Minibinder mutants against a CdiI immunity protein

The target is a bacterial CdiI immunity protein domain-containing protein.

Target sequence: MTRDETVIGECLRTAVEGPFFPDGELHTLLGLFREELAAVLEAWPTFHDVETQRDAVNGTLNNLLNHPHAEWASWPRYISAAPEEVAAVYERWWSANARAD

Starting binder, the initial reference: GIEDQYDEFLEEIEKLVEAVKYLKNFTKDELERHIKRNLKHIIKENGYDPDSEEAEERFEKLLPIYFKKVEEALSQ

All structures and effects described here come from computational prediction, and none has been confirmed by experiment.

1. Introducing H41->Y into the binder is predicted to keep its affinity for the target about the same. In the reference, H41 on helix 2 hydrogen bonds to target H27 and rests against target H27 and F33. Tyrosine covers the same two rings without the hydrogen bond, which suggests that this bond contributes little. The mutation is not carried forward.

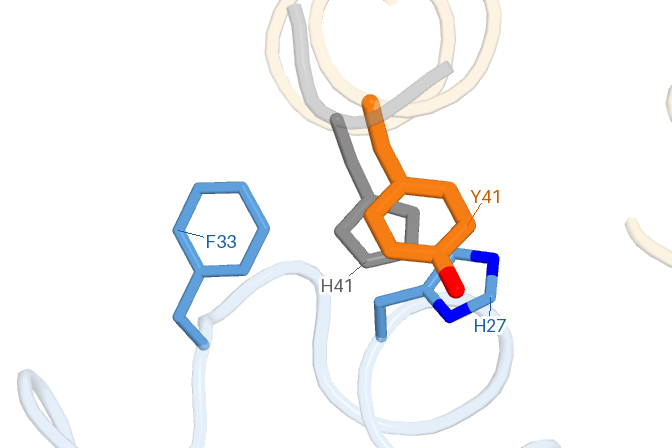
H41->Y with target H27 and F33, showing the old side chain in gray, the new one in orange and target residues in blue. Each close-up shows one of several predicted models, with close polar atoms joined by dashes; some don't hold up in repeat predictions, and the text doesn't count them.

2. Think of R33->E as a large downgrade to predicted binding. R33, on helix 2, lies along target E51 and forms salt bridges with target E51 and D55, despite the nearby positive charge of target R54. With glutamate, the binder can no longer be placed reliably on the target. A likely reason is that the charge reversal removes both bridges and sets an acid against two acids. The reference keeps R33.

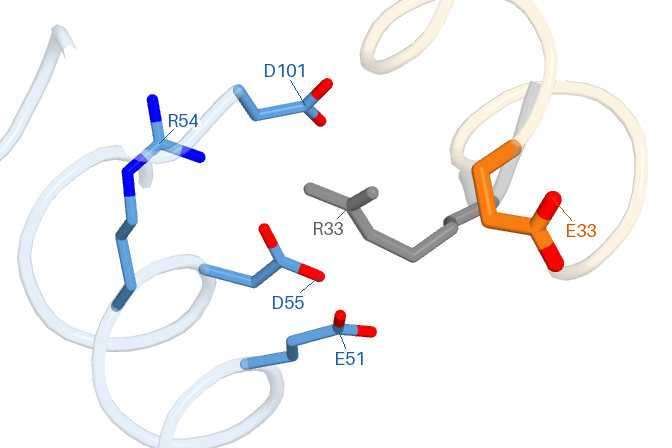
R33->E with target E51, R54, D55 and D101.

3. Engineered into the reference, the N38->S mutation roughly preserves computed binding to the target. N38, on helix 2, touches target H27 and hydrogen bonds to its backbone. The shorter serine gives up the packing but still hydrogen bonds to that residue, so a small polar side chain appears sufficient here. The reference is unchanged.

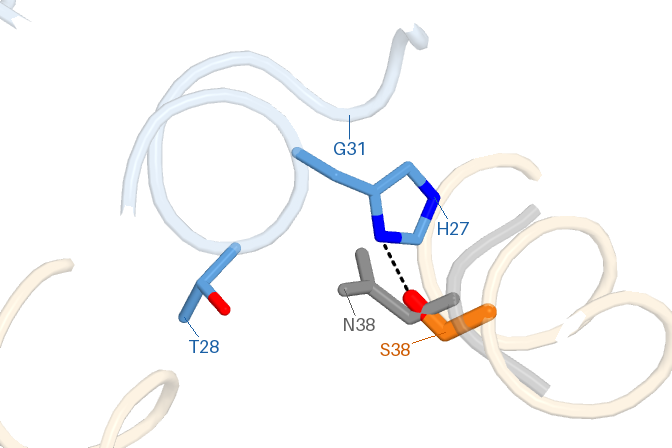
N38->S beside target H27, T28 and G31.

4. Introducing H41->V leaves the binder's modelled affinity about where it was. Like tyrosine, valine contacts target H27 and F33 without the hydrogen bond. Elsewhere, binder A19 settles against target T28 and L29, and binder R37 stops packing against target D55. Position 41 seems to need neither an aromatic ring nor a polar group. The reference keeps H41.

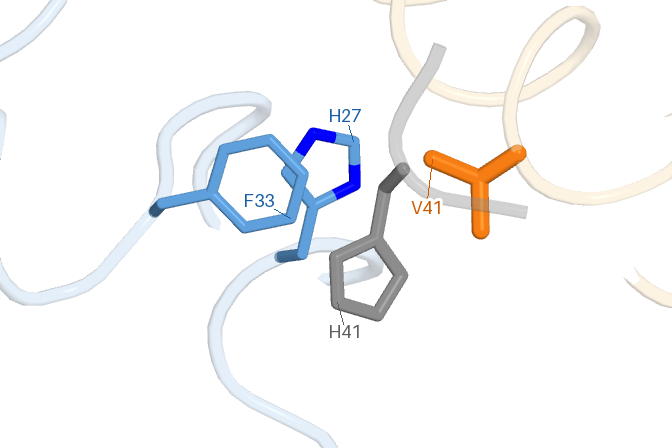
H41->V next to target H27 and F33.

5. Think of R33->G as a severe downgrade to expected binding. Glycine removes the side chain that bridges to target E51 and D55, and the prediction finds no dependable arrangement of the complex. No negative charge is added this time, so repulsion alone is unlikely to explain the sensitivity of this position. The lost salt bridges are the common factor, though glycine may also weaken helix 2. The mutant is dropped.

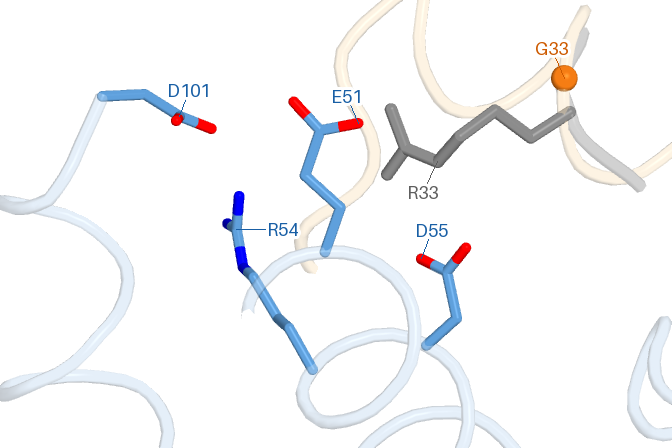
R33->G with target E51, R54, D55 and D101.

6. Built into the reference, Y22->F is predicted to preserve binding. Y22 sits in the loop between binder helices 1 and 2 and leans on target P68. Phenylalanine keeps this pairing of an aromatic ring with proline, implying that the tyrosine hydroxyl is dispensable. The reference keeps Y22.

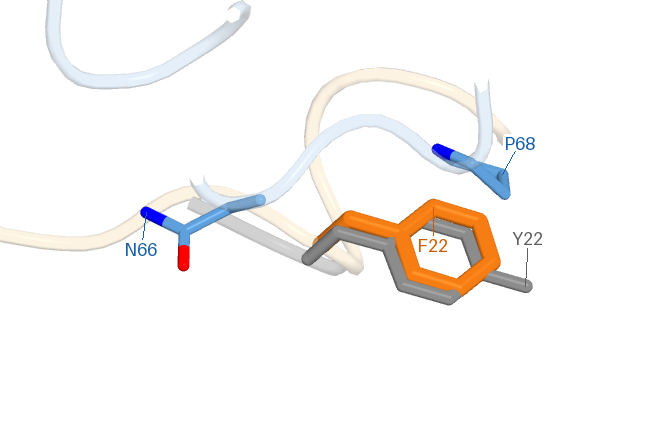
Y22->F near target N66 and P68.

7. Introducing K24->R into the binder keeps its predicted affinity at much the same level. Loop residue K24 makes backbone hydrogen bonds to target N62 and Y90 and a salt bridge with target E91. Arginine retains the backbone bonds but exchanges the bridge for contact with target N66. Binder A19 also meets target T28, while binder H34 leaves target G31. The bridge looks replaceable, and the reference stays as it is.

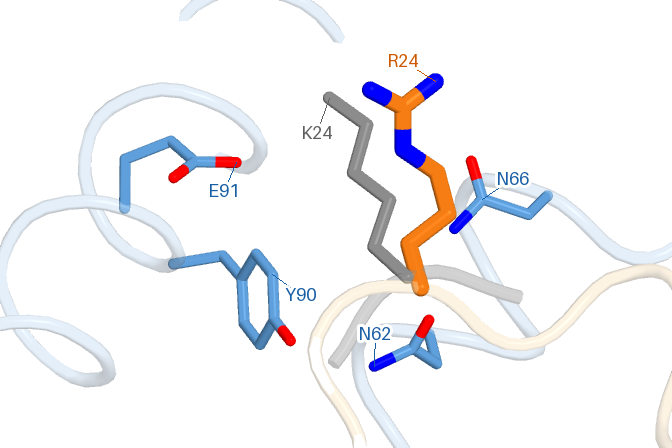
K24->R among target N62, N66, Y90 and E91.

8. Think of R33->Y as a major downgrade to computed binding. Tyrosine is large but uncharged, so it cannot reproduce the salt bridges to target E51 and D55, and the mutant has no trustworthy bound position. Together with the glutamate and glycine mutants, this suggests that the acidic patch calls for a positive charge and that bulk is no substitute. R33 remains in the reference.

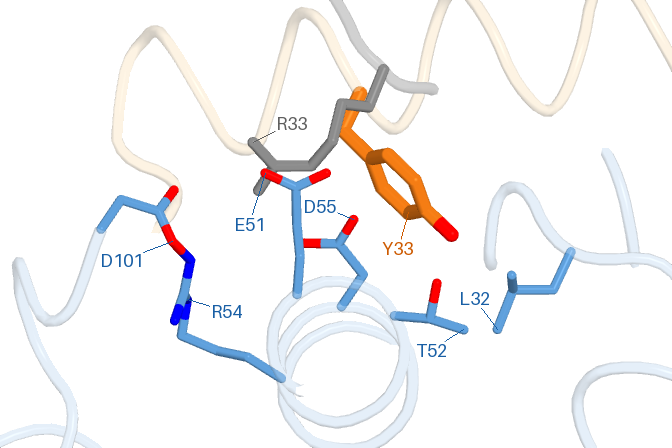
R33->Y laid onto the reference pose, with target residues including E51, R54 and D55.

9. Engineered into the reference, R37->K roughly preserves modelled binding. R37, one helical turn beyond binder R33, contacts target G31, L32 and D55 and forms a salt bridge with the last of these. Lysine keeps the bridge and the G31 contact, so the shared positive charge may be what counts. Binder A19 gains contact with target T28 and L29, binder E30 loses its hydrogen bond to target N58, and binder H34 parts from target G31. The mutation is not adopted.

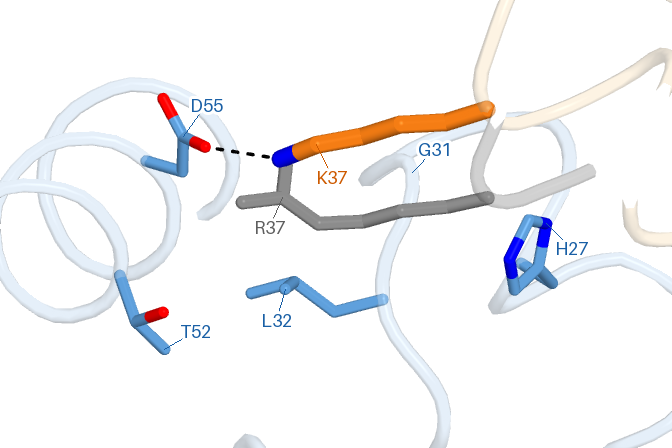
R37->K with target H27, G31, L32, T52 and D55.

10. Introducing A19->R into the binder lowers its predicted affinity for the target. A19, on helix 1, only grazes target L29 in the reference. Arginine reaches target L29 and H67 and adds a salt bridge with target E25, so the contacts alone do not explain the decline. One possibility is that a long side chain fits poorly where helix 1 approaches the target. The reference keeps A19.

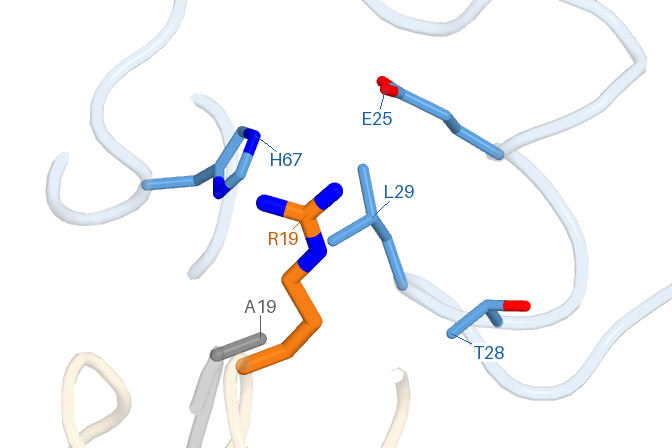
A19->R with target E25, T28, L29 and H67.

11. Think of K24->T as a neutral mutation for predicted binding. Threonine keeps the loop's backbone hydrogen bond to target N62 but loses the one to target Y90, along with the salt bridge to target E91. Binder A19 again comes against target T28 and L29. Lysine, arginine and threonine all share the bond to target N62, so the backbone may matter more than the side chain here. The reference is unchanged.

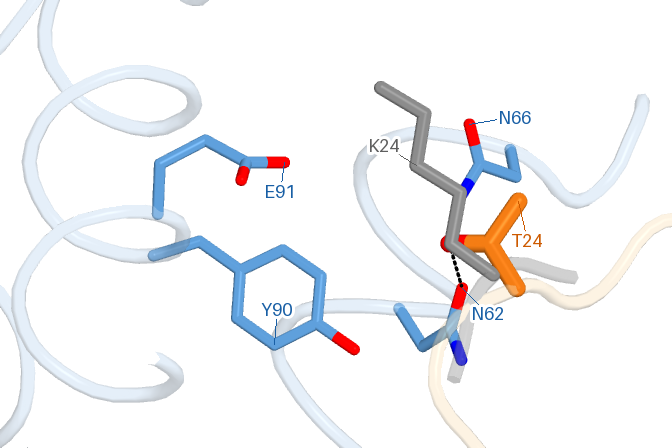
K24->T among target N62, N66, Y90 and E91.

12. Placed in the reference, the N25->I mutation is expected to loosen binding sharply. N25, in the binder loop, hydrogen bonds to target Y90 and sits against target W94. With isoleucine, the model cannot settle on how the proteins meet. A branched, nonpolar side chain cannot replace the amide's hydrogen bonding and may also disfavor the loop's shape, but this mutant does not separate the two explanations. N25 is retained.

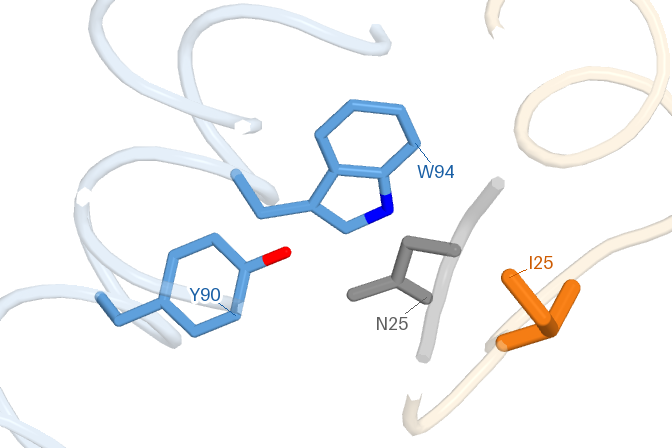
N25->I beside target Y90 and W94.

13. Introducing Y22->L into the binder keeps its computed affinity about level. Leucine rests on target P68, as tyrosine and phenylalanine do. This loop position apparently needs some nonpolar surface against the proline, whether aromatic or aliphatic. The reference keeps Y22.

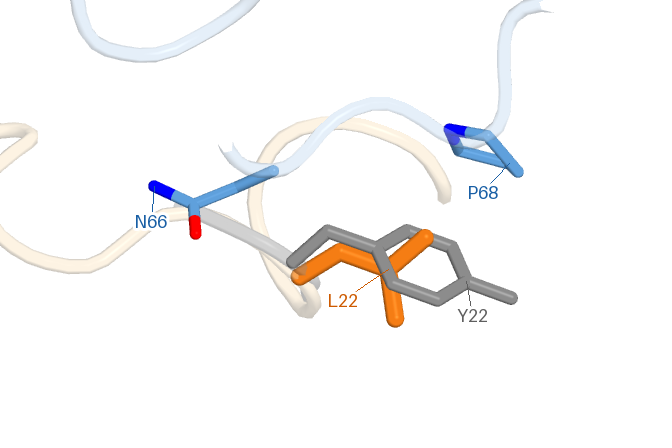
Y22->L near target N66 and P68.

14. Think of E30->D as a large upgrade to predicted binding. E30, on helix 2, touches and hydrogen bonds to target N58 while lying close to the negative charge of target D55. Aspartate, one methylene shorter, gives up the N58 contacts and forms a salt bridge with target R54, although D55 is still nearby. Binder A19 gains contact with target T28 and L29, binder H34 leaves target G31, and binder H41 loses its hydrogen bond to target H27. Similar shifts occur in neutral mutants, which makes the new bridge the likeliest source of the gain. This mutant becomes the reference.

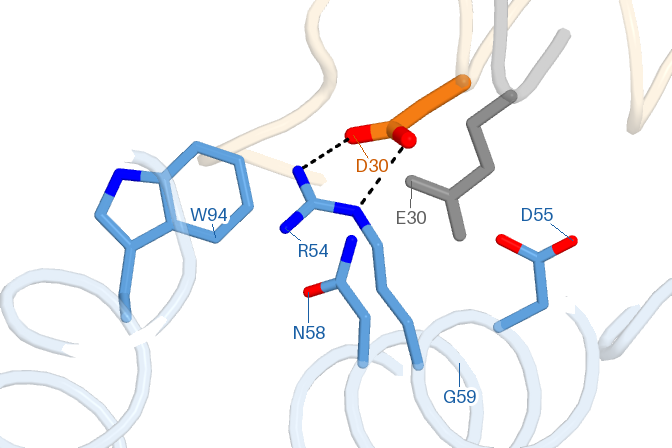
E30->D with target R54, D55, N58, G59 and W94.

15. Engineered into the new reference, A19->L loosens modelled binding to the target. Binder A19 now lies against both target T28 and L29, whereas leucine contacts only L29. Since a charged and a nonpolar replacement both do worse than alanine, size is the more plausible problem at this point on helix 1. The mutation is discarded.

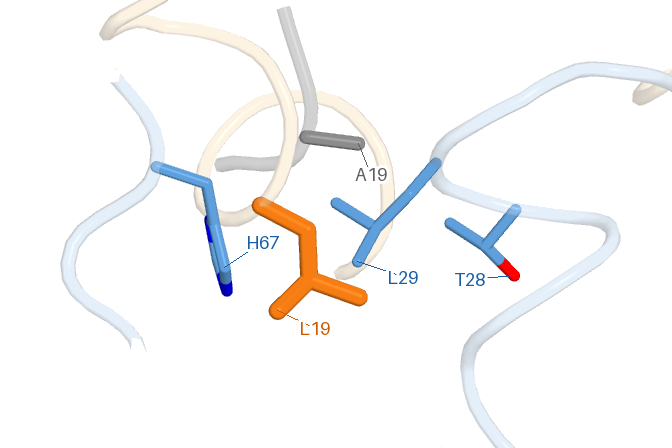
A19->L beside target T28, L29 and H67.

16. Introducing Y22->E into the binder lowers its expected affinity. Where the loop tyrosine leans on target P68, glutamate makes only glancing contact with target N66 and P68. Phenylalanine and leucine both maintain the proline contact at no predicted cost, so the loss of nonpolar packing is a reasonable explanation. The reference keeps Y22.

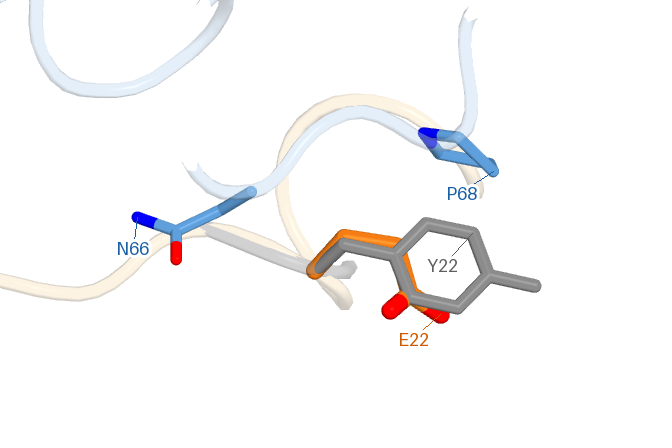
Y22->E near target N66 and P68.

17. Think of H34->L as an upgrade to computed binding. H34, on helix 2, hydrogen bonds to the backbone of target T28 and contacts target L30. Leucine gives up the bond and keeps the L30 contact. In the binder loop, N25 gains a backbone hydrogen bond to target N62, while L23 loses contact with target N63. A nonpolar side chain may suit the surface around target L30 better, and the added loop bond may also help. This mutant, carrying both D30 and L34, becomes the reference.

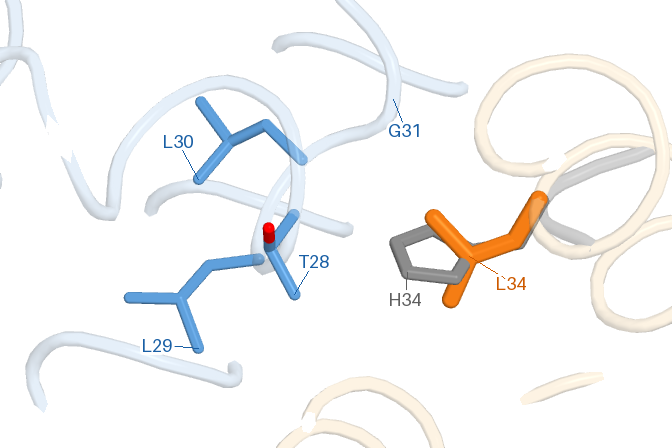
H34->L with target T28, L29, L30 and G31.

18. Engineered into that reference, E32->K is predicted to loosen binding greatly. Position 32 is on binder helix 2, and neither glutamate nor lysine makes a lasting contact with the target there. Binder A19 loses its contacts with target T28 and L29, and binder L23 regains target N63, but these shifts do not readily explain so large a drop. The charge reversal may act indirectly, through the binder's own structure or overall charge. The reference keeps E32.

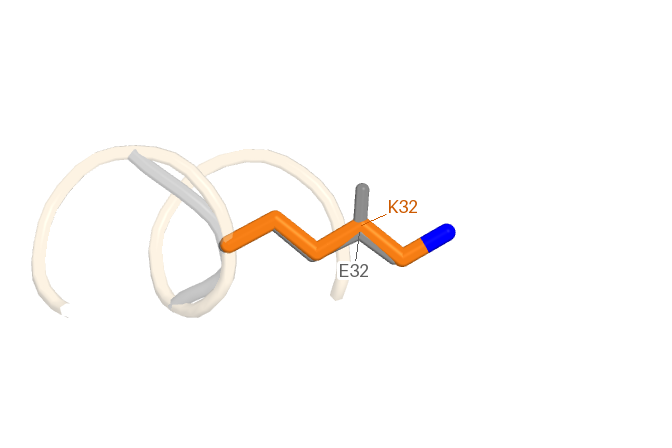
E32->K, with no target residue close enough to be drawn.

The best design overall carries E30->D and H34->L. It is predicted to bind far better than the starting binder, and its interface is modelled with confidence.

Final binder: GIEDQYDEFLEEIEKLVEAVKYLKNFTKDDLERLIKRNLKHIIKENGYDPDSEEAEERFEKLLPIYFKKVEEALSQ

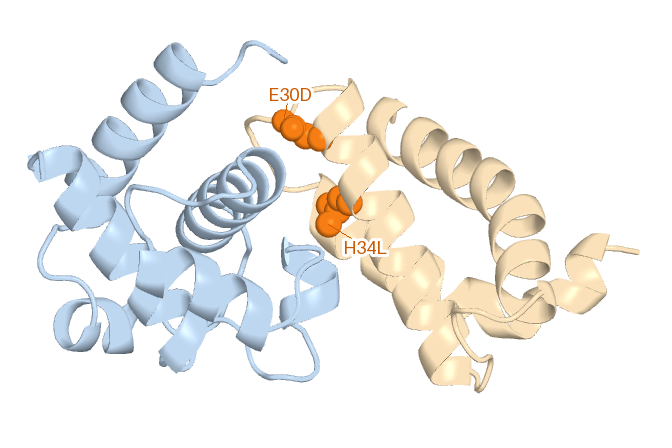
The whole final complex, with the target in pale blue, the binder in pale orange and the side chains from E30->D and H34->L as orange spheres.

The predictions favor a binder whose helix 2 matches the charged patch formed by target E51, R54 and D55. Binder R33 pairs with both acids, and glutamate, glycine and tyrosine are all very costly in its place. Binder position 30 does much better with aspartate, which pairs with target R54, than with glutamate. At binder position 37, either arginine or lysine supplies a bridge to target D55.

Nonpolar contacts surround these charges. On the binder, leucine is preferred to histidine at position 34, against target L30, and a small alanine is preferred at position 19, against target T28 and L29. Binder position 22 accepts tyrosine, phenylalanine or leucine against target P68. In the same loop, the predictions favor asparagine at position 25, which in the final design lies against target Y90 and W94 and hydrogen bonds to target N58, N62, Y90 and E91. Binder positions 24, 38 and 41 tolerate the replacements tried but gain nothing from them.

The predictions argue against removing the positive charge at binder position 33, putting isoleucine at 25, placing a bulky side chain at 19 or introducing an acid at 22. They also favor leaving binder E32 in place over switching it to lysine, even though it has no stable partner on the target.